# Fitting a nanobody to a protein adenylyltransferase

How does a binder cover a surface where aromatic rings and oily side chains lie beside polar groups and a stretch of accessible backbone? Nonpolar groups need a close fit, while polar groups need hydrogen-bond partners or access to water. This site on a protein adenylyltransferase from Methanocorpusculaceae poses both problems. Every structure and outcome here is computed, and no binding has been measured.

Target sequence: MSIRQTVLETLEHEYPYLQERFGLVQLRLFGSVSRGEDSEESDIDLLYIFKPEYETYQNLFALHEYLTELFGRKVDLVSEEWSGERFLSVVLQDAVTCSAGGMA

Starting nanobody: QVQLVESGGGLVQAGGSLRLSCAASGYTSSIGAYGWYRQAPGKERELVAGIDRETGDTYYADSVKGRFTISRDNAKNTVYLQMNSLKPEDTAVYYCAAIALGNIIDFYWGQGTQVTVSS

In silico complex, binder last:
């Protein structure tokens, strides 16, 4: 059974805190969970962008620790800023973007 | 994959020093940063120190600034934590961690080494 809806609801609830604590400009769910094609072994795949002053390895460590604890399973983080245009054009077609007003 | 193995923990009197080592093996060229975390009994794990593998830029938690020094030897794929002026509150299991860079950012953890500081 897919965890898609649970992950989306959790992200919607947590995003204001994640944005404030970790300096996120953007957080998007992608991959098998975003498509509802996940299994029990699937990772949660997330694209992120930090505000410039939050672009540090310690913040990246902290974000990953928090999200892993929050979801109780492996979280894969991908830097949107470090990703190639071709990769992004593919994954963004099915990605769900966090916002202050909810998930889109 | 990357594997991390810590060593150097032990029992030391307050005011003493210890040096922790963490040997990385596997695809170590992908490592962007190392970190040392600690977890004391009944407390949450905290990031103590970090170092950028390429630049050597460092980070320290406020509780250890001026007492702990993180360093790395890229030729040996080893990261160190020099702990001076140890206090009983530094007692914890210390974990080595690494960030490996790629399309997906991977996080690796060692098994931990116990540090006990007696008064």
């Amino acid at each position: 059974m897919s965890i898609r809806q649970t992950v989306l609801e959790t992200l919607e609830h947590e995003y204001p805190y994640l944005q404030e604590r970790f300096g996120l400009v953007q957080l998007r769910l992608f991959g098998s969970v975003s498509r509802g094609e996940d299994s029990e072994e699937s990772d949660i795949d997330l694209l992120y962008i930090f505000k410039p002053e939050y672009e540090t390895y310690q913040n990246l460590f902290a974000l990953h620790e928090y999200l892993t604890e929050l979801f109780g399973r492996k979280v894969d983080l991908v830097s949107e800023e470090w990703s190639g245009e071709r990769f992004l054009s593919v994954v963004l077609q099915d990605a769900v973007t966090c916002s202050a007003g909810g998930m889109a | 994959q990357v594997q991390l193995v810590e060593s150097g923990g032990g029992l030391v009197q307050a005011g003493g020093s210890l040096r922790l080592s963490c040997a990385a093996s596997g695809y170590t060229s992908s490592i962007g940063a190392y970190g040392w975390y600690r977890q004391a009994p009944g407390k949450e794990r905290e990031l103590v120190a970090g170092i950028d593998r390429e630049t050597g830029d460092t980070y320290y938690a406020d509780s250890v600034k001026g007492r702990f020094t993180i360093s790395r030897d890229n030729a040996k794929n080893t990261v160190y934590l020099q702990m001076n002026s140890l206090k009983p509150e530094d007692t914890a299991v210390y974990y080595c961690a690494a960030i490996a860079l790629g399309n997906i950012i991977d996080f690796y953890w060692g098994q931990g080494t116990q540090v006990t500081v007696s008064s």

Residues are numbered sequentially along each chain, not by an antibody scheme. Along the target's helices, Y57 initially meets binder A33, D52 and I99, and target Q58 meets binder L47 and Y59. Target F61 is surrounded by binder Y37, A97, I99 and F107. The nanobody's third binding loop, CDR3, also runs beside a target strand, where binder I105 makes a backbone hydrogen bond with target L77.

All swaps are in the binder. Each candidate is built on and compared with the baseline, the best design so far.

## The target strand and the helical face

What happens with Y34R in CDR1 and I104S in CDR3?

Prediction: This candidate comes out far behind, and the starting design remains the baseline. Originally, binder Y34 only grazes target F61, and binder I104 rests against target D76. The candidate cannot be placed reliably, so its contacts are unknown. Either the added charge or the loss of nonpolar bulk could be responsible.

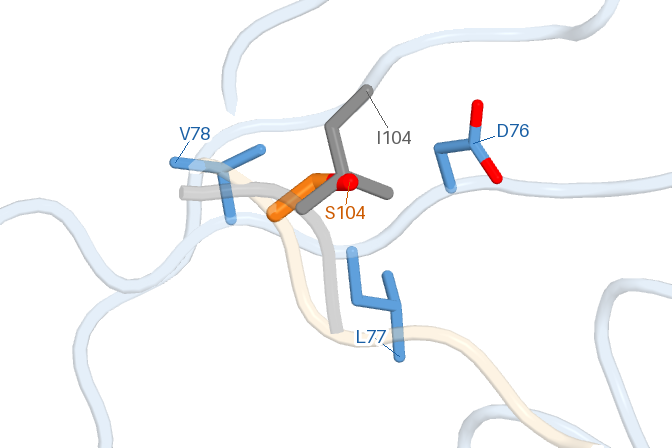
I104S beside target D76, L77 and V78, with the old side chain gray, the new one orange and target residues blue. Dashes in these pictures mark polar contacts in a single prediction; a bond that most other predictions lack is treated as absent in the text.

How do G35S in CDR1 and Y59F in CDR2 fare?

Prediction: Predicted binding is stronger, and both swaps enter the baseline. Serine rests against target F61, which glycine hardly reaches. Phenylalanine keeps tyrosine's contact with target Q58 and adds Y57 and F61. Elsewhere, binder L47 leaves target Q58, binder A97 eases off F61, and binder E44 nears the like charge of target E69. Better coverage of the rings may outweigh these costs, though neither swap can be credited alone.

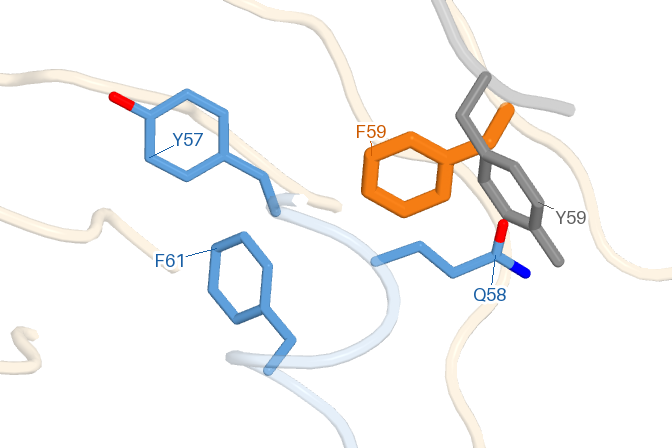
Y59F with target Y57, Q58 and F61.

## Around target Y57

What follows from G32P and Y34F, both in CDR1?

Prediction: The pair is predicted to be very damaging and is dropped. Proline settles against target Y57, which glycine only brushes, while position 34 stays marginal to target F61. Binder F59 loses both rings. Proline may restrict a loop that needs glycine's flexibility, or the tyrosine hydroxyl may matter within the nanobody.

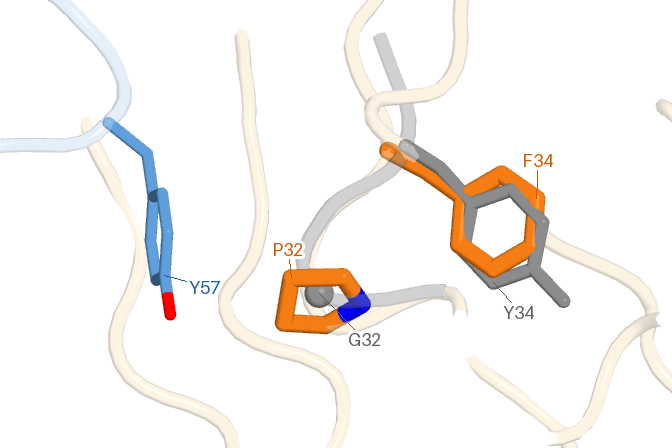
G32P and Y34F with target Y57.

What do D52E in CDR2 and L101F in CDR3 do?

Prediction: Modelled binding is much weaker, so the baseline stands. Glutamate lies against target Y57 as aspartate does. Phenylalanine reaches target Y57 and L60, where leucine only skims Y57, but binder F59 loses its own Y57 contact. These changes do not explain so large a setback.

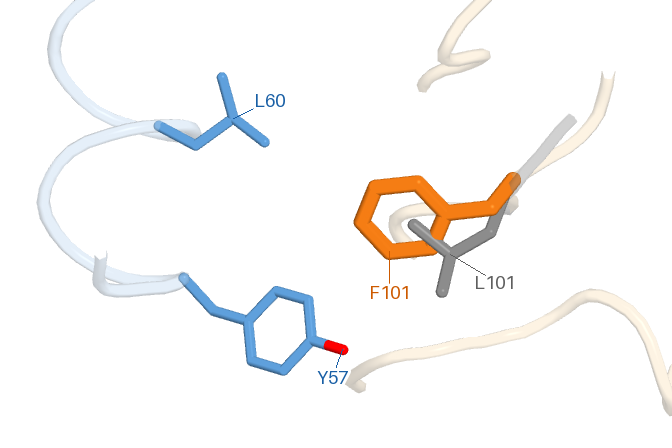
L101F with target Y57 and L60.

## Target F61 and the strand at D76

Where do S35L and I104N leave the design?

Prediction: The candidate comes out behind and is set aside. Leucine keeps serine's contact with target F61, but asparagine only brushes the strand where isoleucine rests on target D76 and V78. Binder A97, L101 and W109 gain contacts, while F59 and I99 lose some. Looser packing by a polar side chain along the strand is one plausible cost.

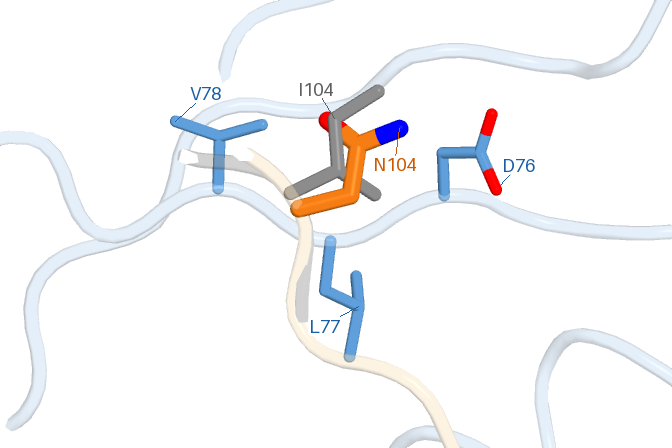
I104N beside target D76, L77 and V78.

What if Y34F is paired with S35P?

Prediction: Computed binding is far weaker, and neither swap is kept. In the baseline, binder S35 contacts target F61 and binder Y34 scarcely does; the candidate has no dependable bound structure. Proline lacks a backbone NH and may disturb the nanobody strand here, although Y34F could also contribute.

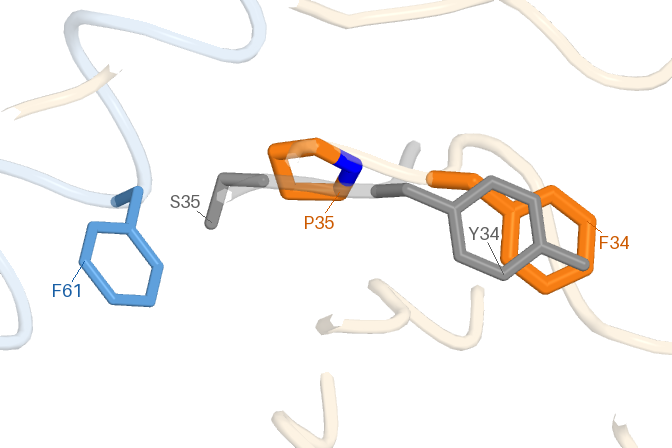
S35P and Y34F with target F61.

How does the design respond to F59A with F107R in CDR3?

Prediction: It falls far behind, leaving the baseline unchanged. Binder F59 covers target Y57, Q58 and F61, while binder F107 covers target F61, H64 and L77. With both rings replaced, no trustworthy arrangement emerges. Alanine probably leaves a gap, and arginine's charge would be costly to bury among nonpolar groups.

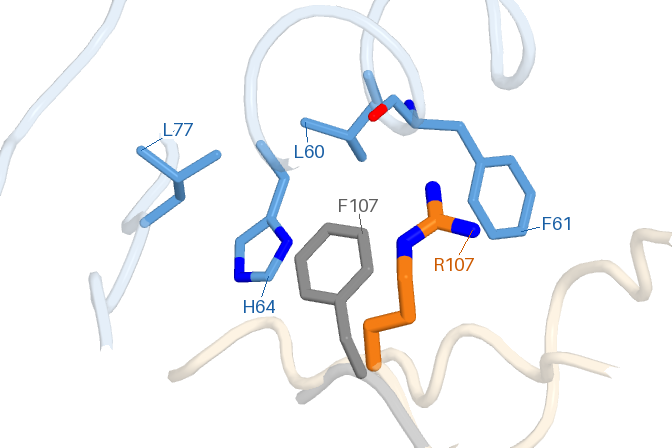
F107R with target L60, F61, H64 and L77, the candidate overlaid on the earlier design's pose.

What is the effect of F59D with A97L in CDR3?

Prediction: The swaps are predicted to be damaging and are not retained. Aspartate trades phenylalanine's broad packing for a hydrogen bond to target Q58. Leucine reaches target F61 more fully than alanine, but binder S35 loses that ring and binder D52 loses target Y57. The new hydrogen bond may not repay the lost nonpolar cover.

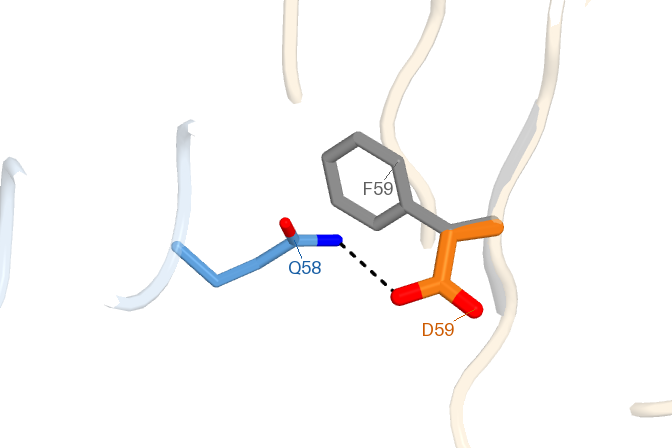
F59D with target Q58, the old binder overlaid on the new pose.

What comes of S35I together with I104P?

Prediction: This candidate comes out ahead and becomes the baseline, now carrying I35, F59 and P104. Isoleucine meets target F61 with a more nonpolar side chain than serine, and binder A97 regains that ring. Proline keeps target D76 but gives up V78, while binder N103 picks up target V78 and F87. Binder D52 and F59 ease away from target Y57. Better cover of F61 and a stiffer CDR3 may both help, but their shares cannot be separated.

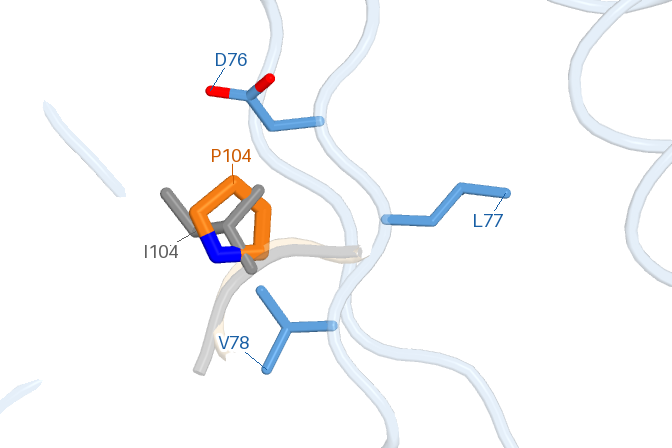
I104P beside target D76, L77 and V78.

How do I35G and F59Y, both returns to starting residues, compare?

Prediction: Predicted binding is weaker, so I35 and F59 stay. Glycine makes no lasting target contact where isoleucine meets F61. Tyrosine contacts target Q58 just as phenylalanine does, and binder N103 loses target F87. The space left beside F61 is a plausible cost, though the added hydroxyl may matter too.

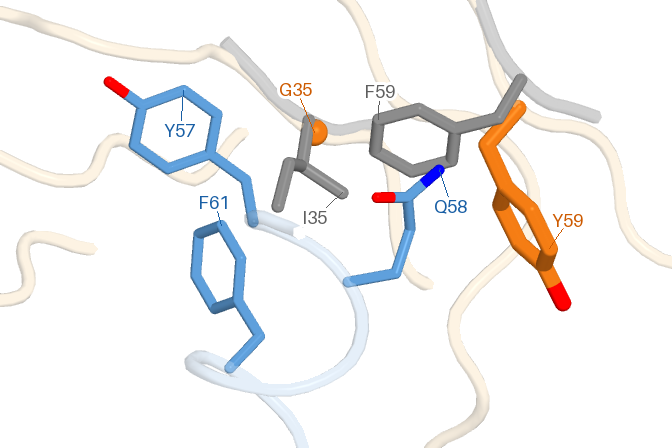
F59Y and I35G with target Y57, Q58 and F61.

And if F59Y comes with P104I?

Prediction: This pair comes out behind, and the baseline holds. Position 59 still meets target Q58, and position 104 still meets target D76. However, binder N103 loses target V78 and F87, and binder I99 loses target F61. This suggests that proline helps position its neighbours, although the accompanying swap prevents a firm conclusion.

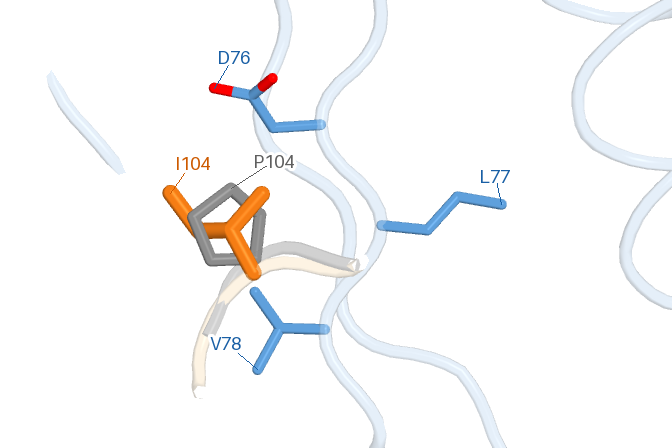
P104I beside target D76, L77 and V78.

## CDR3 across the helix and strand

What happens when CDR3 takes both I99F and N103L?

Prediction: The combination is predicted to be severely damaging and is discarded. Binder I99 lies against target Y57 and F61, and binder N103 against target V78 and F87. The candidate's placement is too uncertain to show new contacts. Both replacements are nonpolar, but a rigid ring may not fit where isoleucine does, and leucine cannot make asparagine's side-chain hydrogen bonds.

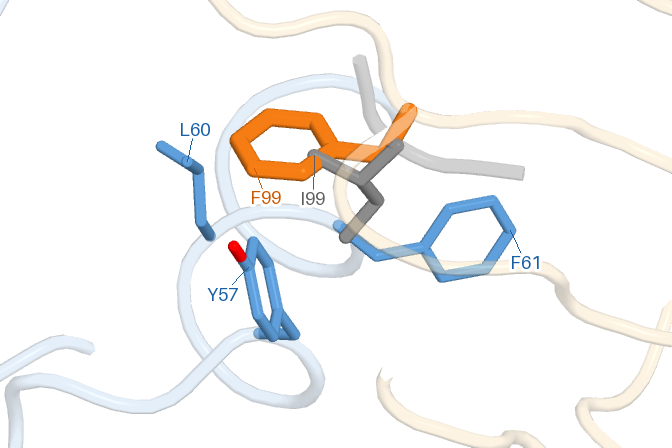
I99F with target Y57, L60 and F61.

How do D52N and I105Q perform?

Prediction: Expected binding is much weaker, and the baseline is retained. Position 52 remains at the fringe of target Y57. Glutamine preserves the backbone bond to target L77 and touches L60 and L77, but loses isoleucine's contact with target Y48. Binder N103 also loses target F87. A polar amide probably suits this nonpolar patch poorly, even with the backbone bond intact.

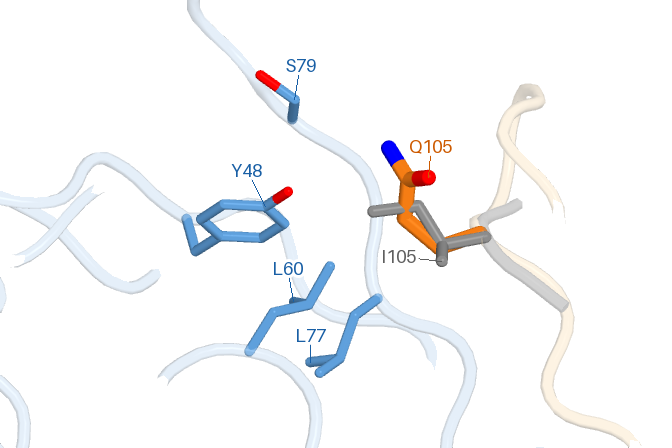
I105Q among target Y48, L60, L77 and S79.

What results from G32I with I99P?

Prediction: The candidate lands far behind and goes no further. Binder G32 only grazes target Y57, whereas binder I99 spans target Y57 and F61. No reliable complex is obtained after the swaps. Removing a glycine and adding a proline both limit backbone geometry, so either loop may lose its shape.

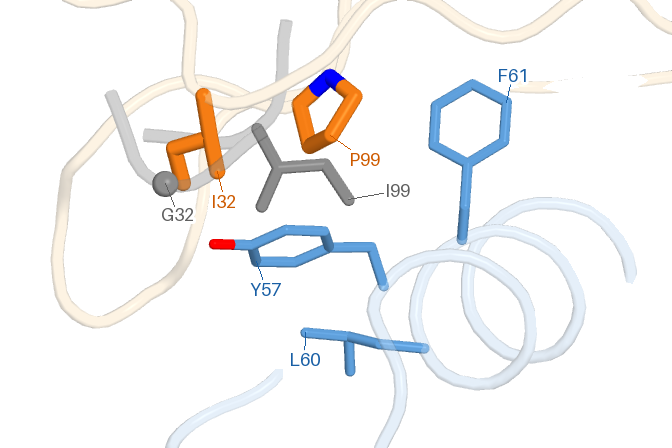
I99P and G32I with target Y57, L60 and F61.

What does F59Y do alongside I105L?

Prediction: Modelled binding is far weaker, and both swaps are rejected. Tyrosine keeps target Q58, and leucine keeps target Y48, L60 and the backbone bond to L77. Binder N103 exchanges packing on target F87 for a hydrogen bond to S83, and binder W109 gains target E65. The contacts offer no clear explanation. The other F59Y pairs cost less, hinting that isoleucine's branching matters at 105.

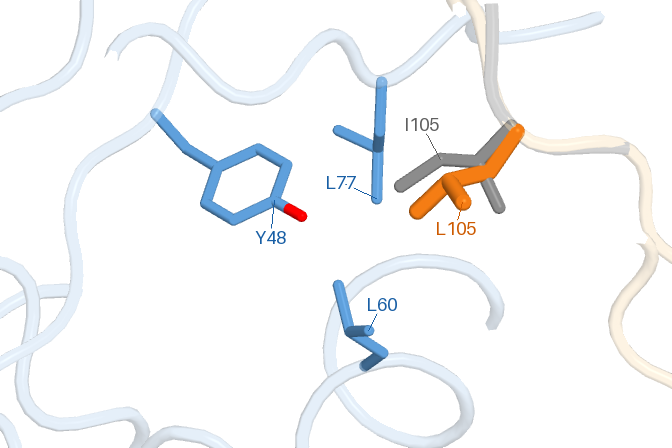
I105L among target Y48, L60 and L77.

## The rings of target Y57, F61 and H64

Where do I99V and F107A place the candidate?

Prediction: It comes out far behind the baseline, which stays. Valine retains target Y57 and F61, but alanine has no steady contact where phenylalanine covers target F61 and H64. The nanobody shifts: its Y37 and A97 leave target F61, its L47 moves onto that ring, and its N103 leaves target V78. The F107 ring may therefore help fix the binding orientation.

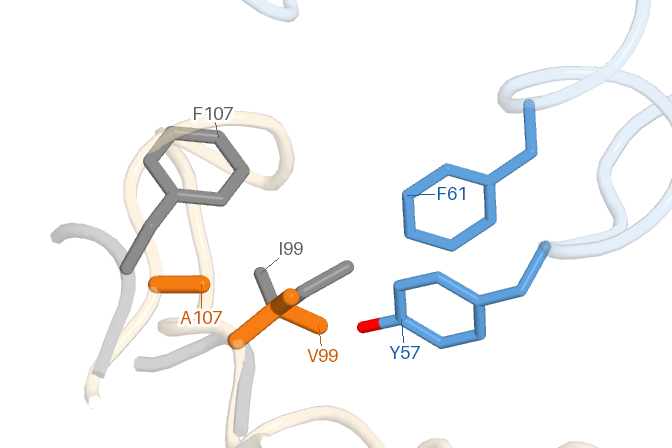
I99V and F107A with target Y57 and F61, the old binder overlaid on the new pose.

What changes with G32N and L101S?

Prediction: These swaps are predicted to be highly damaging and are left out. Asparagine rests on target Y57 more fully than glycine, while serine gives up the Y57 contact that leucine makes in this baseline. Binder W109 gains a hydrogen bond to target E65. Losing glycine's flexibility or leucine's nonpolar cover may outweigh such gains.

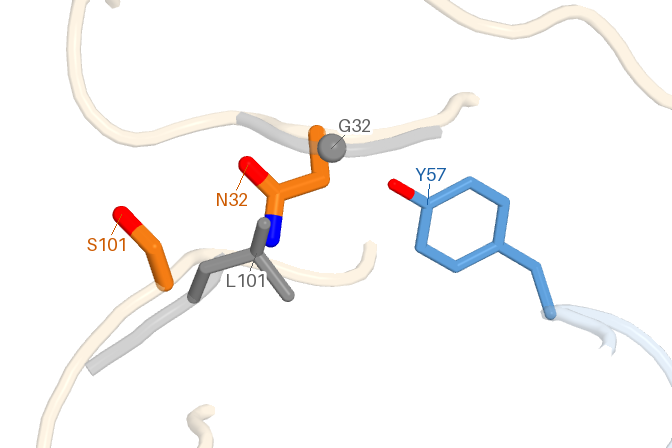
G32N and L101S with target Y57.

How does the pairing of A33F and F107L turn out?

Prediction: Computed binding is much weaker, and the baseline is unchanged. Binder A33 sits against target Y57, and binder F107 against target F61 and H64. The candidate finds no convincing position on the target. A ring at 33 may crowd Y57, while leucine may be a poor substitute for the flat aromatic face at 107.

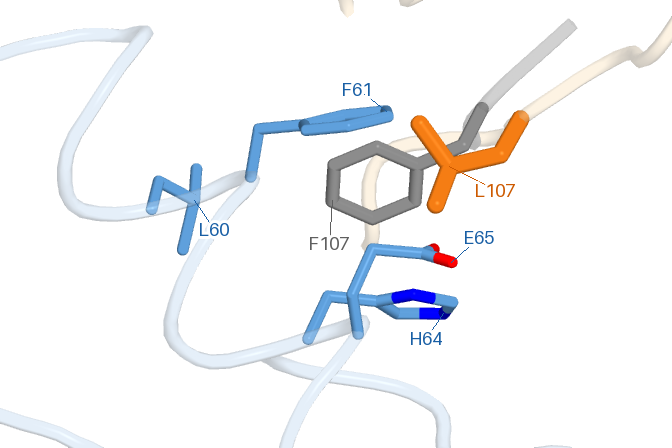
F107L with target L60, F61, H64 and E65.

## The whole interface

The best design overall carries G35I, Y59F and I104P. It comes out far ahead of the starting nanobody in the prediction, and its interface is modelled with confidence.

Final nanobody: QVQLVESGGGLVQAGGSLRLSCAASGYTSSIGAYIWYRQAPGKERELVAGIDRETGDTFYADSVKGRFTISRDNAKNTVYLQMNSLKPEDTAVYYCAAIALGNPIDFYWGQGTQVTVSS

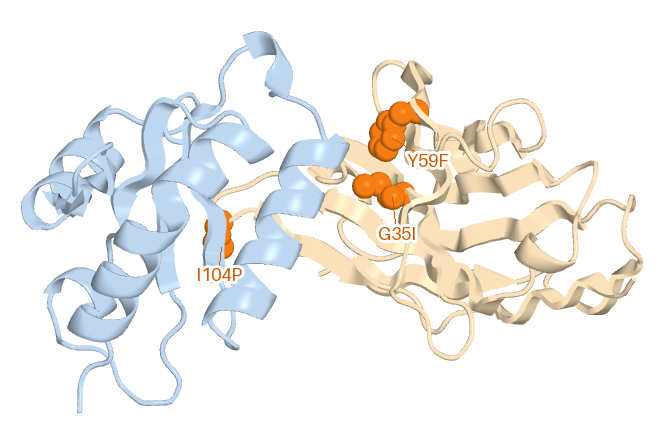
The final complex, with the target pale blue, the binder pale orange and side chains that differ from the start as orange spheres.

Because every candidate changes two positions, preferences at single positions are inferences. The predictions favor a close, largely nonpolar enclosure for target F61, built from binder I35, Y37, A97, I99, F107 and W109. Within it they favor isoleucine at 35 and 99, and an aromatic ring at 107 that also reaches target H64. Target Y57 is served by the binder's small A33 and aliphatic I99 and L101, and target Q58 by binder L47 and F59.

Along the strand, the predictions favor binder P104 against target D76, with binder N103 reaching target V78 and F87. Binder I105 supplies both a backbone bond to target L77 and a branched nonpolar side chain for target Y48 and L60.

They also favor leaving binder G32 and Y34 alone, although these hardly touch the target. The changes to avoid, judging by the predicted outcomes, are charged or smaller side chains at 59 and 107, polar ones at 101, 104 and 105, proline at 35 or 99, and aromatic rings at 33, 99 or 101. Shape appears to matter as much as oiliness, so even leucine in place of I105 deserves caution.